# Substitutions in a minibinder against a putative pre-16S rRNA nuclease

Target nuclease: MITIEDFKIKHTNKVRFIGLDLGSKRIGVSICDERQSIATPFKTINKTNTNELIDELKIIIKDNNIGGIIVGNPVNMDGSLGRSAQSVNDVASNISKSIDLPVILWDERLSTVGAFNLSSLLDVNVSKRVKTIDQNAAAFILQGAIDFLNN

Starting 93-residue binder: MSKVLKRVLELVDEGLRYRQPDFIELPYEDLDAEEVKRELERRYGVKVELEELEVDGIKAKKYRFRYNGLYVVVLLMEKDGRIVLIFNAFPSR

Computed backbone of the complex, before any changes:
């Protein structure tokens, strides 16, 4: 796996990225355009094991001009790692070892990192409807990452 | 203005106030992209860049602007008879 800064240096405007929401049983997949501007839901993969996931990803990569993989990293807003973050890191590491493409972990807090003290703002829980399918969560992840890269 | 457009503007306000990424489904309405752009420009006193694109059959409209030191991105997608709104904001570079 590489850093987001190394990822930014290595990429051109002529490849697509996929975004992954790594659930325990279902993997959400999103895809973006060749200008890395807009991410859309793509499909859901039912995970039986990491090797079968990797085999399905290789098909998607071949068929869609994929030049990079962005994996959502489930960290708490205070920077601590949740219980599932270790499992996500293990799967992402296996993907990185098996697929010869850049793989990064996307931290959604980078969308909110700045001069603000987020703890006081997060006490106001805005009830939001969660996406209806895993592909939508993957699109949210990928969109955040590509918007960050294009800042 | 329509109920859906009003709700989009409210959600952008909430995103800017709380500075949190957001993903929300809204009832479908054929929103005029230029009207959305003008309402964002009026509300925040900024220039808004609009990009319209279809990715694998999904129509999307992307609104980008810089406001109060933030780089703000609002994405509206039409999917499954709904509008999906994605909001992100970052410290402006």
């Amino acid at each position: 796996m590489i850093t987001i800064e190394d990822f930014k240096i290595k990429h051109t405007n002529k490849v697509r990225f996929i975004g992954l929401d790594l659930g325990s049983k279902r993997i959400g997949v999103s895809i973006c355009d060749e200008r890395q501007s807009i991410a859309t839901p793509f499909k859901t993969i039912n995970k039986t094991n990491t090797n079968e996931l990797i085999d399905e990803l290789k098909i998607i990569i071949k068929d869609n001009n994929i030049g990079g993989i962005i994996v959502g990293n489930p960290v708490n807003m205070d920077g601590s790692l949740g219980r599932s973050a270790q499992s996500v890191n293990d799967v992402a590491s296996n993907i990185s070892k098996s697929i010869d493409l850049p793989v990064i972990l996307w931290d959604e807090r980078l969308s909110t990192v700045g001069a603000f003290n987020l703890s006081s703002l997060l006490d106001v829980n805005v009830s939001k409807r969660v996406k209806t399918i895993d592909q939508n969560a993957a699109a949210f992840i990928l969109q955040g990452a590509i918007d960050f890269l294009n800042n | 203005m329509s109920k859906v457009l009003k709700r989009v503007l409210e959600l952008v306000d909430e995103g800017l106030r709380y500075r949190q990424p957001d993903f929300i489904e809204l009832p479908y309405e054929d929103l005029d992209a230029e009207e959305v752009k003008r309402e964002l420009e009026r509300r925040y006193g900024v220039k808004v860049e609009l990009e319209e694109l279809e990715v694998d059959g999904i129509k999307a409209k992307k609104y980008r602007f810089r406001y109060n030191g933030l780089y703000v991105v609002v994405l509206l997608m039409e999917k499954d008879g709904r509008i999906v709104l994605i909001f992100n904001a970052f410290p402006s570079r």

The binder's β-strands lay across target Ile38, Thr40 and Pro41 and the helix bearing Asn136, Phe140, Gln143 and Asp147. Binder Glu51 and Asp56 formed salt bridges with target Arg35 and Arg16, respectively, while the binder's C-terminal end reached target Ser111 and Asn151.

All structures and binding changes described here were predicted by computation, not observed in experiments. Each variant was built from, and compared with, the best design so far, called the incumbent.

## Tyrosine in place of Arg19

The Tyr19 variant was predicted to bind about as well as the starting design. Arginine in this loop had only grazed the target, whereas tyrosine rested against target Phe116 and Val126. Losses elsewhere, including binder Glu51's salt bridge, may have offset that packing.

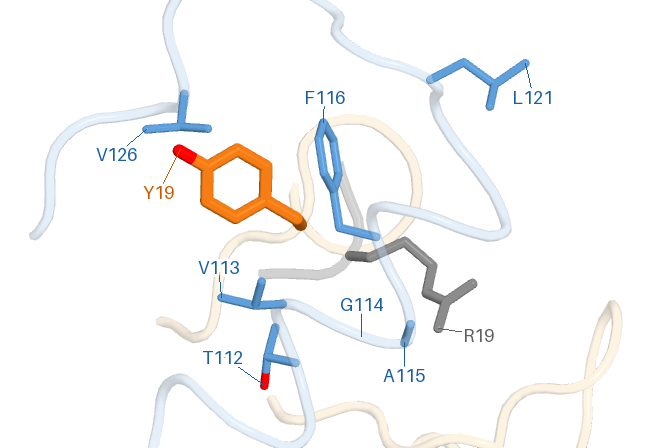
Tyrosine (orange) in place of Arg19 (gray), with target residues (blue) including Phe116 and Val126. In every panel, a dashed line is a polar contact in that particular model; the text counts only contacts that most of the models share.

## Tryptophan in place of Phe23

For tryptophan at this first-strand position, the computed result was parity with the incumbent. It kept phenylalanine's contacts with target Asn136 and Phe140, and added Thr132, Ala139 and a backbone hydrogen bond to Val130. The broader footprint brought no evident benefit.

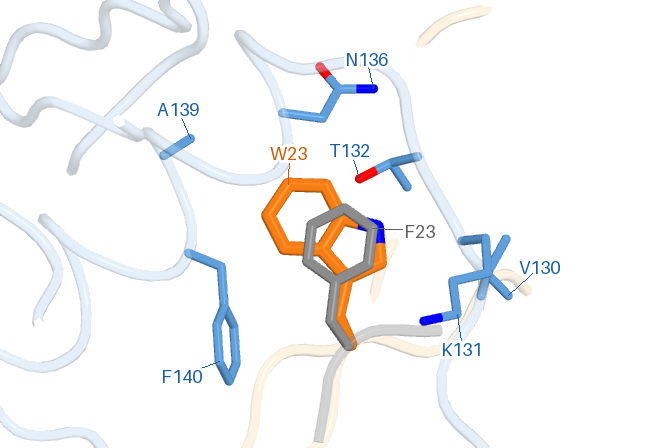
Tryptophan in place of Phe23, with target Val130, Asn136 and Phe140.

## Tyrosine in place of Val73

All told, the Tyr73 variant bound no differently in the prediction. This fourth-strand residue still touched target Asp147 and gained a hydrogen bond to target Asn151. Binder Arg66 lost its own bond to that asparagine, suggesting an even exchange.

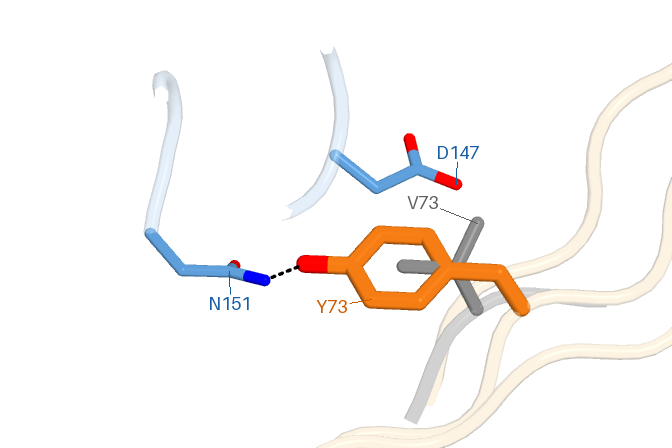
Tyrosine in place of Val73, with target Asp147 and Asn151.

## Histidine in place of Ser92

The His92 variant was expected to bind worse. Serine in the binder's tail had brushed target Asn151, but histidine found no lasting partner. The binder shifted, and its Pro21 left target Phe140, so the cost may have arisen away from the substitution.

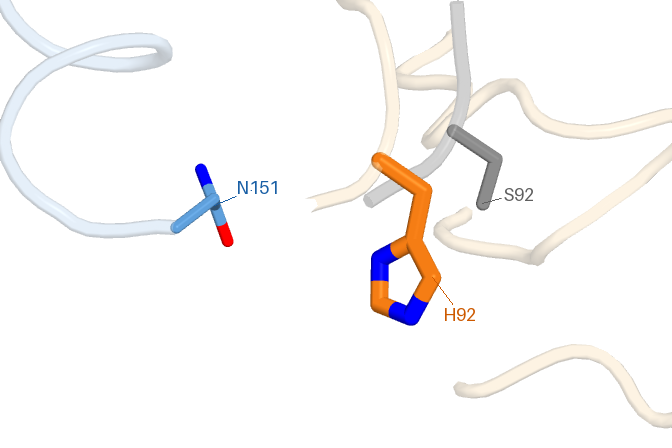
Histidine in place of Ser92, with target Asn151.

## Leucine in place of Phe90

For the Leu90 variant, the modelled result was a gain in binding, making it the incumbent. On the fifth strand, leucine kept phenylalanine's contacts with target Ser111, Asp147 and Phe148, gave up Trp106 and Leu110, and added Asn151. A smaller, branched hydrophobic group perhaps fitted the end of the target helix better than a flat ring.

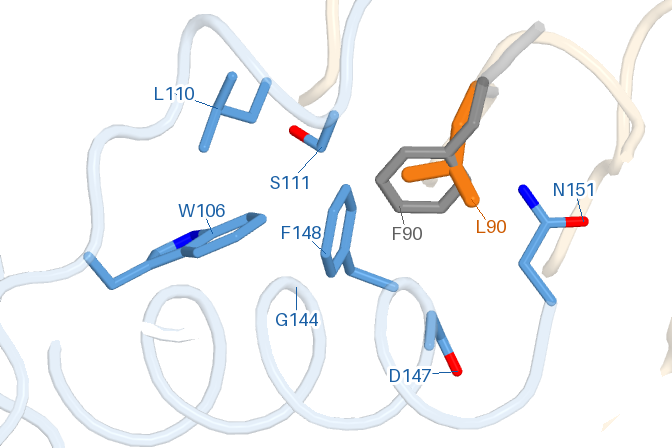
Leucine in place of Phe90, with target Trp106, Asp147, Phe148 and Asn151.

## Leucine in place of Ile58

Overall, the Leu58 variant was predicted to bind more weakly. Isoleucine on the third strand had covered target Thr40 and Pro41; leucine reached only Thr40, and the binder moved. Since the two side chains are isomers, the placement of the branch probably mattered.

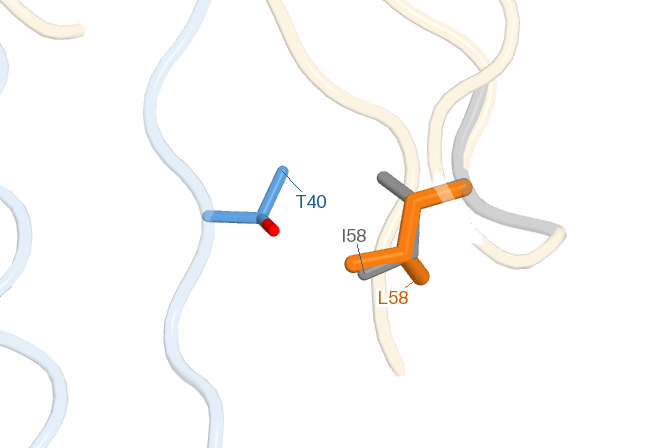
Leucine in place of Ile58 near target Thr40, with the old binder overlaid on the new pose.

## Glutamine in place of Phe23

The Gln23 variant bound worse, according to the calculation. Of the incumbent ring's contacts, glutamine retained target Thr132 and Phe140 but lost Asn136 and Ala137. Binder Glu25 also lost its hydrogen bond to target Asn136, which may have contributed.

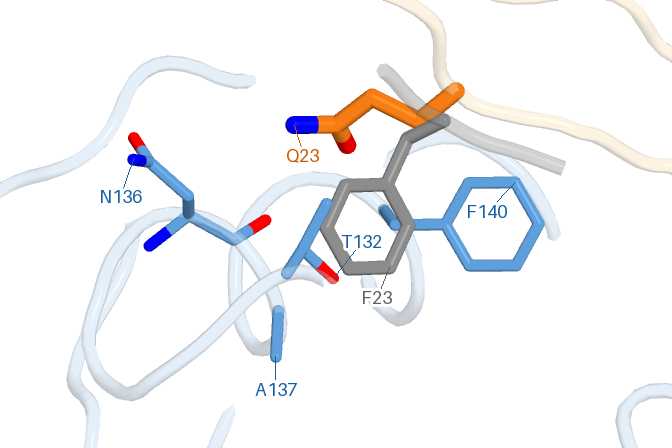
Glutamine in place of Phe23, with target Thr132, Asn136 and Phe140.

## Isoleucine in place of Arg17 and Arg19, leucine of Phe23, tyrosine of Asn88

For these four substitutions together, the predicted result was a large loss. Previously, binder Arg19 had touched target Val113 and Phe116, and binder Asn88 had hydrogen-bonded to target Asp147. The variant could not be placed reliably on the target, so no new contacts could explain the loss.

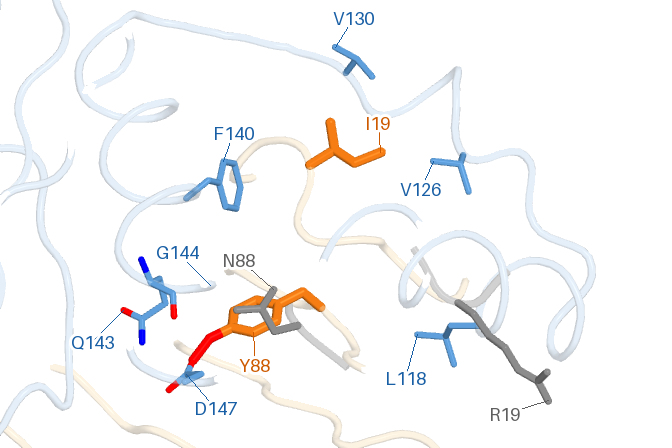
Tyrosine in place of Asn88 and isoleucine in place of Arg19, with target Val126, Phe140 and Asp147.

## Asparagine in place of Val55

On balance, the Asn55 variant was computed to bind no differently, and it was not kept. Valine on the second strand had leaned on target Thr40. Asparagine hydrogen-bonded to target Arg16, Thr40 and the Ile31 backbone, but the binder shifted and its Glu25 and Glu51 lost hydrogen bonds, possibly cancelling the benefit.

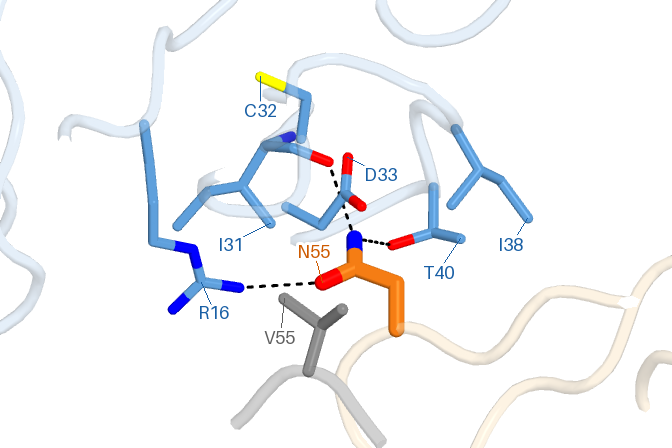
Asparagine in place of Val55, with target Arg16, Ile31 and Thr40.

## Isoleucine in place of Arg17

The Ile17 variant was predicted to bind about equally. Neither side chain at this first-helix position made sustained contact with the target, and this substitution alone did not reproduce the earlier combined loss.

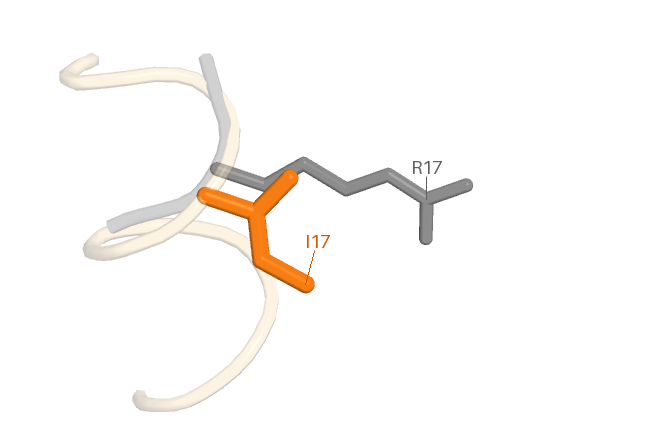
Isoleucine in place of Arg17, with no target residue close enough to draw.

## Leucine in place of Phe23, asparagine of Val55, tyrosine of Met77, leucine of Ala89

For this combination, the computed result was a slight gain, and all four substitutions were carried forward. In a shifted pose, Asn55 again bonded to target Arg16, Thr40 and Ile31. Leu23 kept only target Asn136 and Phe140, Tyr77 kept target Pro41 but lost Thr40, and Leu89 had no steady partner. No single substitution could be credited, and Asn55 alone had been neutral.

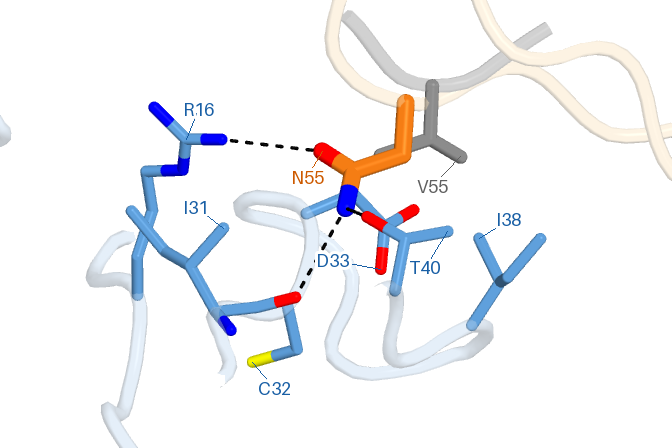
Asparagine in place of Val55 near target Arg16, Ile31 and Thr40, with the old binder overlaid on the new pose.

## Tyrosine in place of Pro21, threonine of Tyr77, leucine of Ile86, glutamine of Arg93

All told, this variant was expected to bind far more weakly. Tyr21 added contacts around target Thr112, and Leu86 preserved those with target Phe140 and Gln143. However, the short Thr77 no longer reached target Pro41, Gln93 only skimmed target Asn151, and the binder moved. These effects could not be separated.

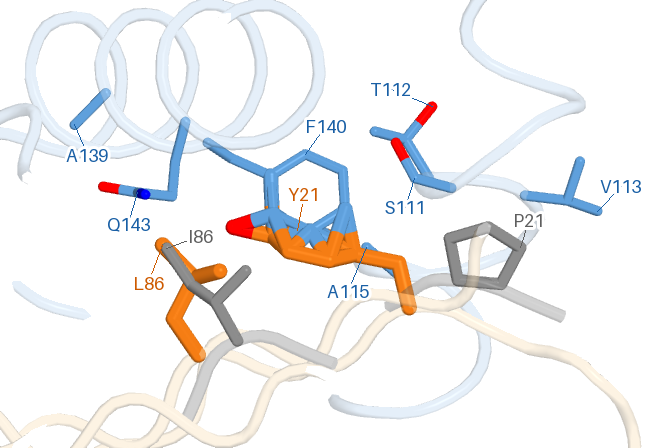
Tyrosine in place of Pro21 and leucine in place of Ile86, with target Thr112, Phe140 and Gln143.

## Lysine in place of Tyr18

The Lys18 variant bound about equally in the model. Tyrosine on the incumbent's first helix had no stable contact, while lysine met target Ala115 and Asn117 in an altered pose. Repulsion from nearby target Lys128 may have balanced that gain.

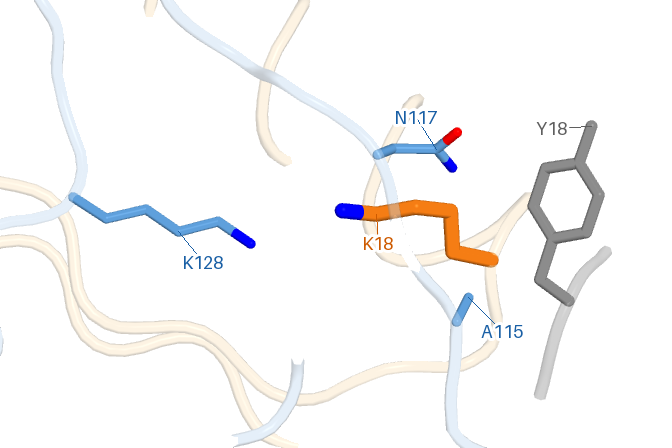
Lysine in place of Tyr18, with target Ala115, Asn117 and Lys128.

## Phenylalanine in place of Asn55

For the Phe55 variant, the predicted result was a large loss relative to the incumbent. The ring pressed against target Arg16, Ile31, Thr40 and their neighbours but could not replace asparagine's hydrogen bonds. Because nonpolar valine had been tolerated, the likelier problem was bulk that covered polar groups without satisfying them.

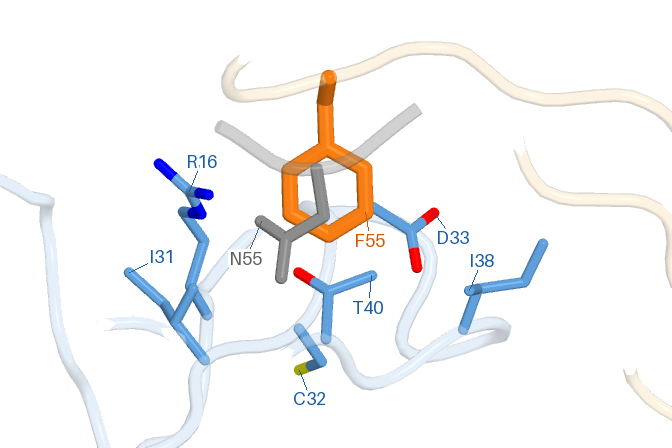
Phenylalanine in place of Asn55 near target Arg16, Asp33 and Thr40, with the old binder overlaid on the new pose.

## Serine in place of Leu23

Overall, the Ser23 variant was computed to bind no differently. Serine still touched target Phe140 but lost Asn136. Tolerance of this small polar residue suggested that glutamine's earlier loss, against phenylalanine in another background, was not simply a matter of polarity.

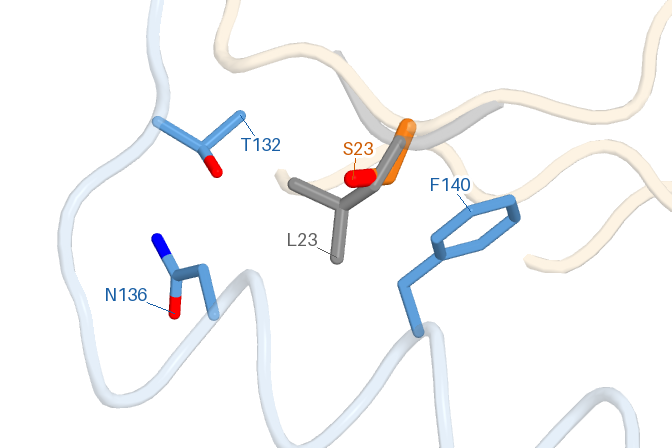
Serine in place of Leu23 near target Asn136 and Phe140, with the old binder overlaid on the new pose.

## Histidine in place of Lys62

The His62 variant was predicted to bind better and became the incumbent. Lysine on the third strand had bonded to the target's Ser37 backbone and paired with its Asp147. Histidine gave up that salt bridge, hydrogen-bonded to Ser37 and lay against target Ile38. The pose shifted, bringing binder Arg66 and Tyr71 onto target Asn151. These contacts perhaps outweighed the ion pair, since charged groups pay heavily for shedding water.

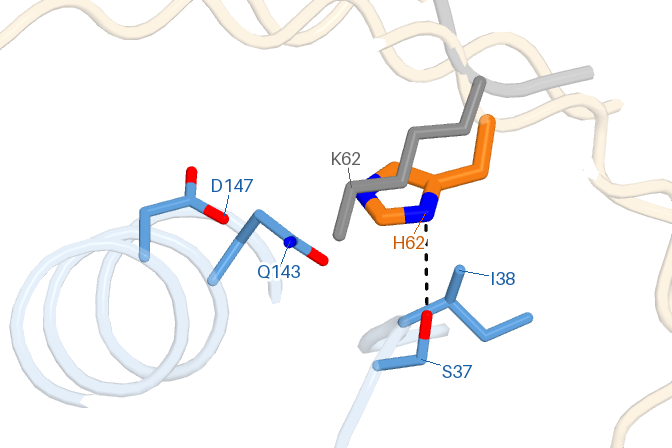
Histidine in place of Lys62, with target Ser37, Ile38 and Asp147.

## Serine in place of Asn55, lysine of Arg82, tyrosine of Ile86, methionine of Phe87

For these substitutions together, the modelled result was a large loss. Ser55 still bonded to target Thr40 but no longer to Arg16 or Ile31. Tyr86 added hydrogen bonds to target Gly144 and Asp147 but lost Ala139, while binder Lys82 and Met87 made no steady contact. The binder also shifted, losing contacts with target Asn136, and no one substitution could be blamed.

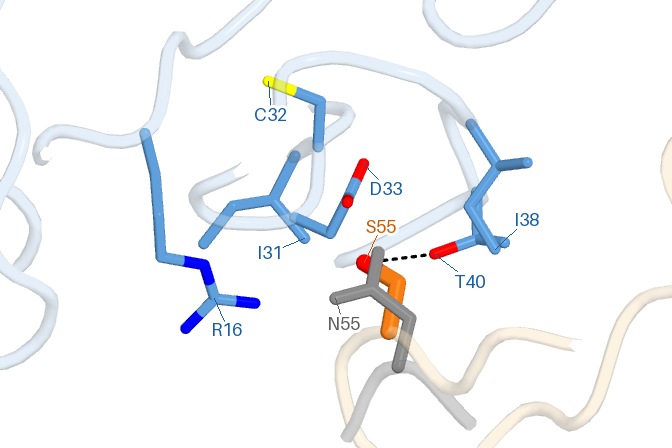
Serine in place of Asn55 near target Arg16, Ile31 and Thr40, with the old binder overlaid on the new pose.

## The final design and the target's preferences

The best design overall was the His62 variant: MSKVLKRVLELVDEGLRYRQPDLIELPYEDLDAEEVKRELERRYGVKVELEELENDGIKAKHYRFRYNGLYVVVLLYEKDGRIVLIFNLLPSR

It differed from the start by Leu23, Asn55, His62, Tyr77, Leu89 and Leu90, and was predicted to bind far better.

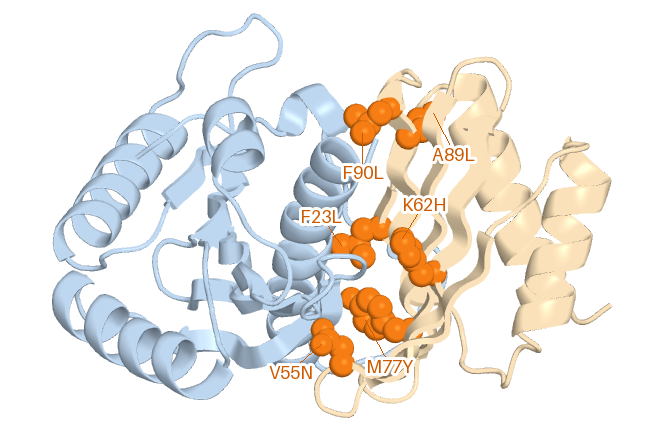
The final complex, with the target pale blue, the binder pale orange and the substituted side chains as orange spheres.

The predictions favored a sheet with well-fitted aliphatic side chains: binder Leu53 and Leu75 on target Ile38, Ile58 on target Thr40 and Pro41, Ile86 on target Phe140, and Leu90 on target Phe148. Polar partners completed the interface, with binder Glu51 and Asp56 facing the target's arginines, and binder Glu25, Asn55, His62 and Asn88 supplying hydrogen bonds.

Leucine at binder position 90 and histidine at 62 had the clearest individual support. Position 55 suited compact asparagine or valine, while 23 accepted several sizes. The predictions disfavored phenylalanine at 55, leucine at 58, glutamine at 23 and histidine at 92, and gave no reward for extra contacts from positions 18, 19 or 73.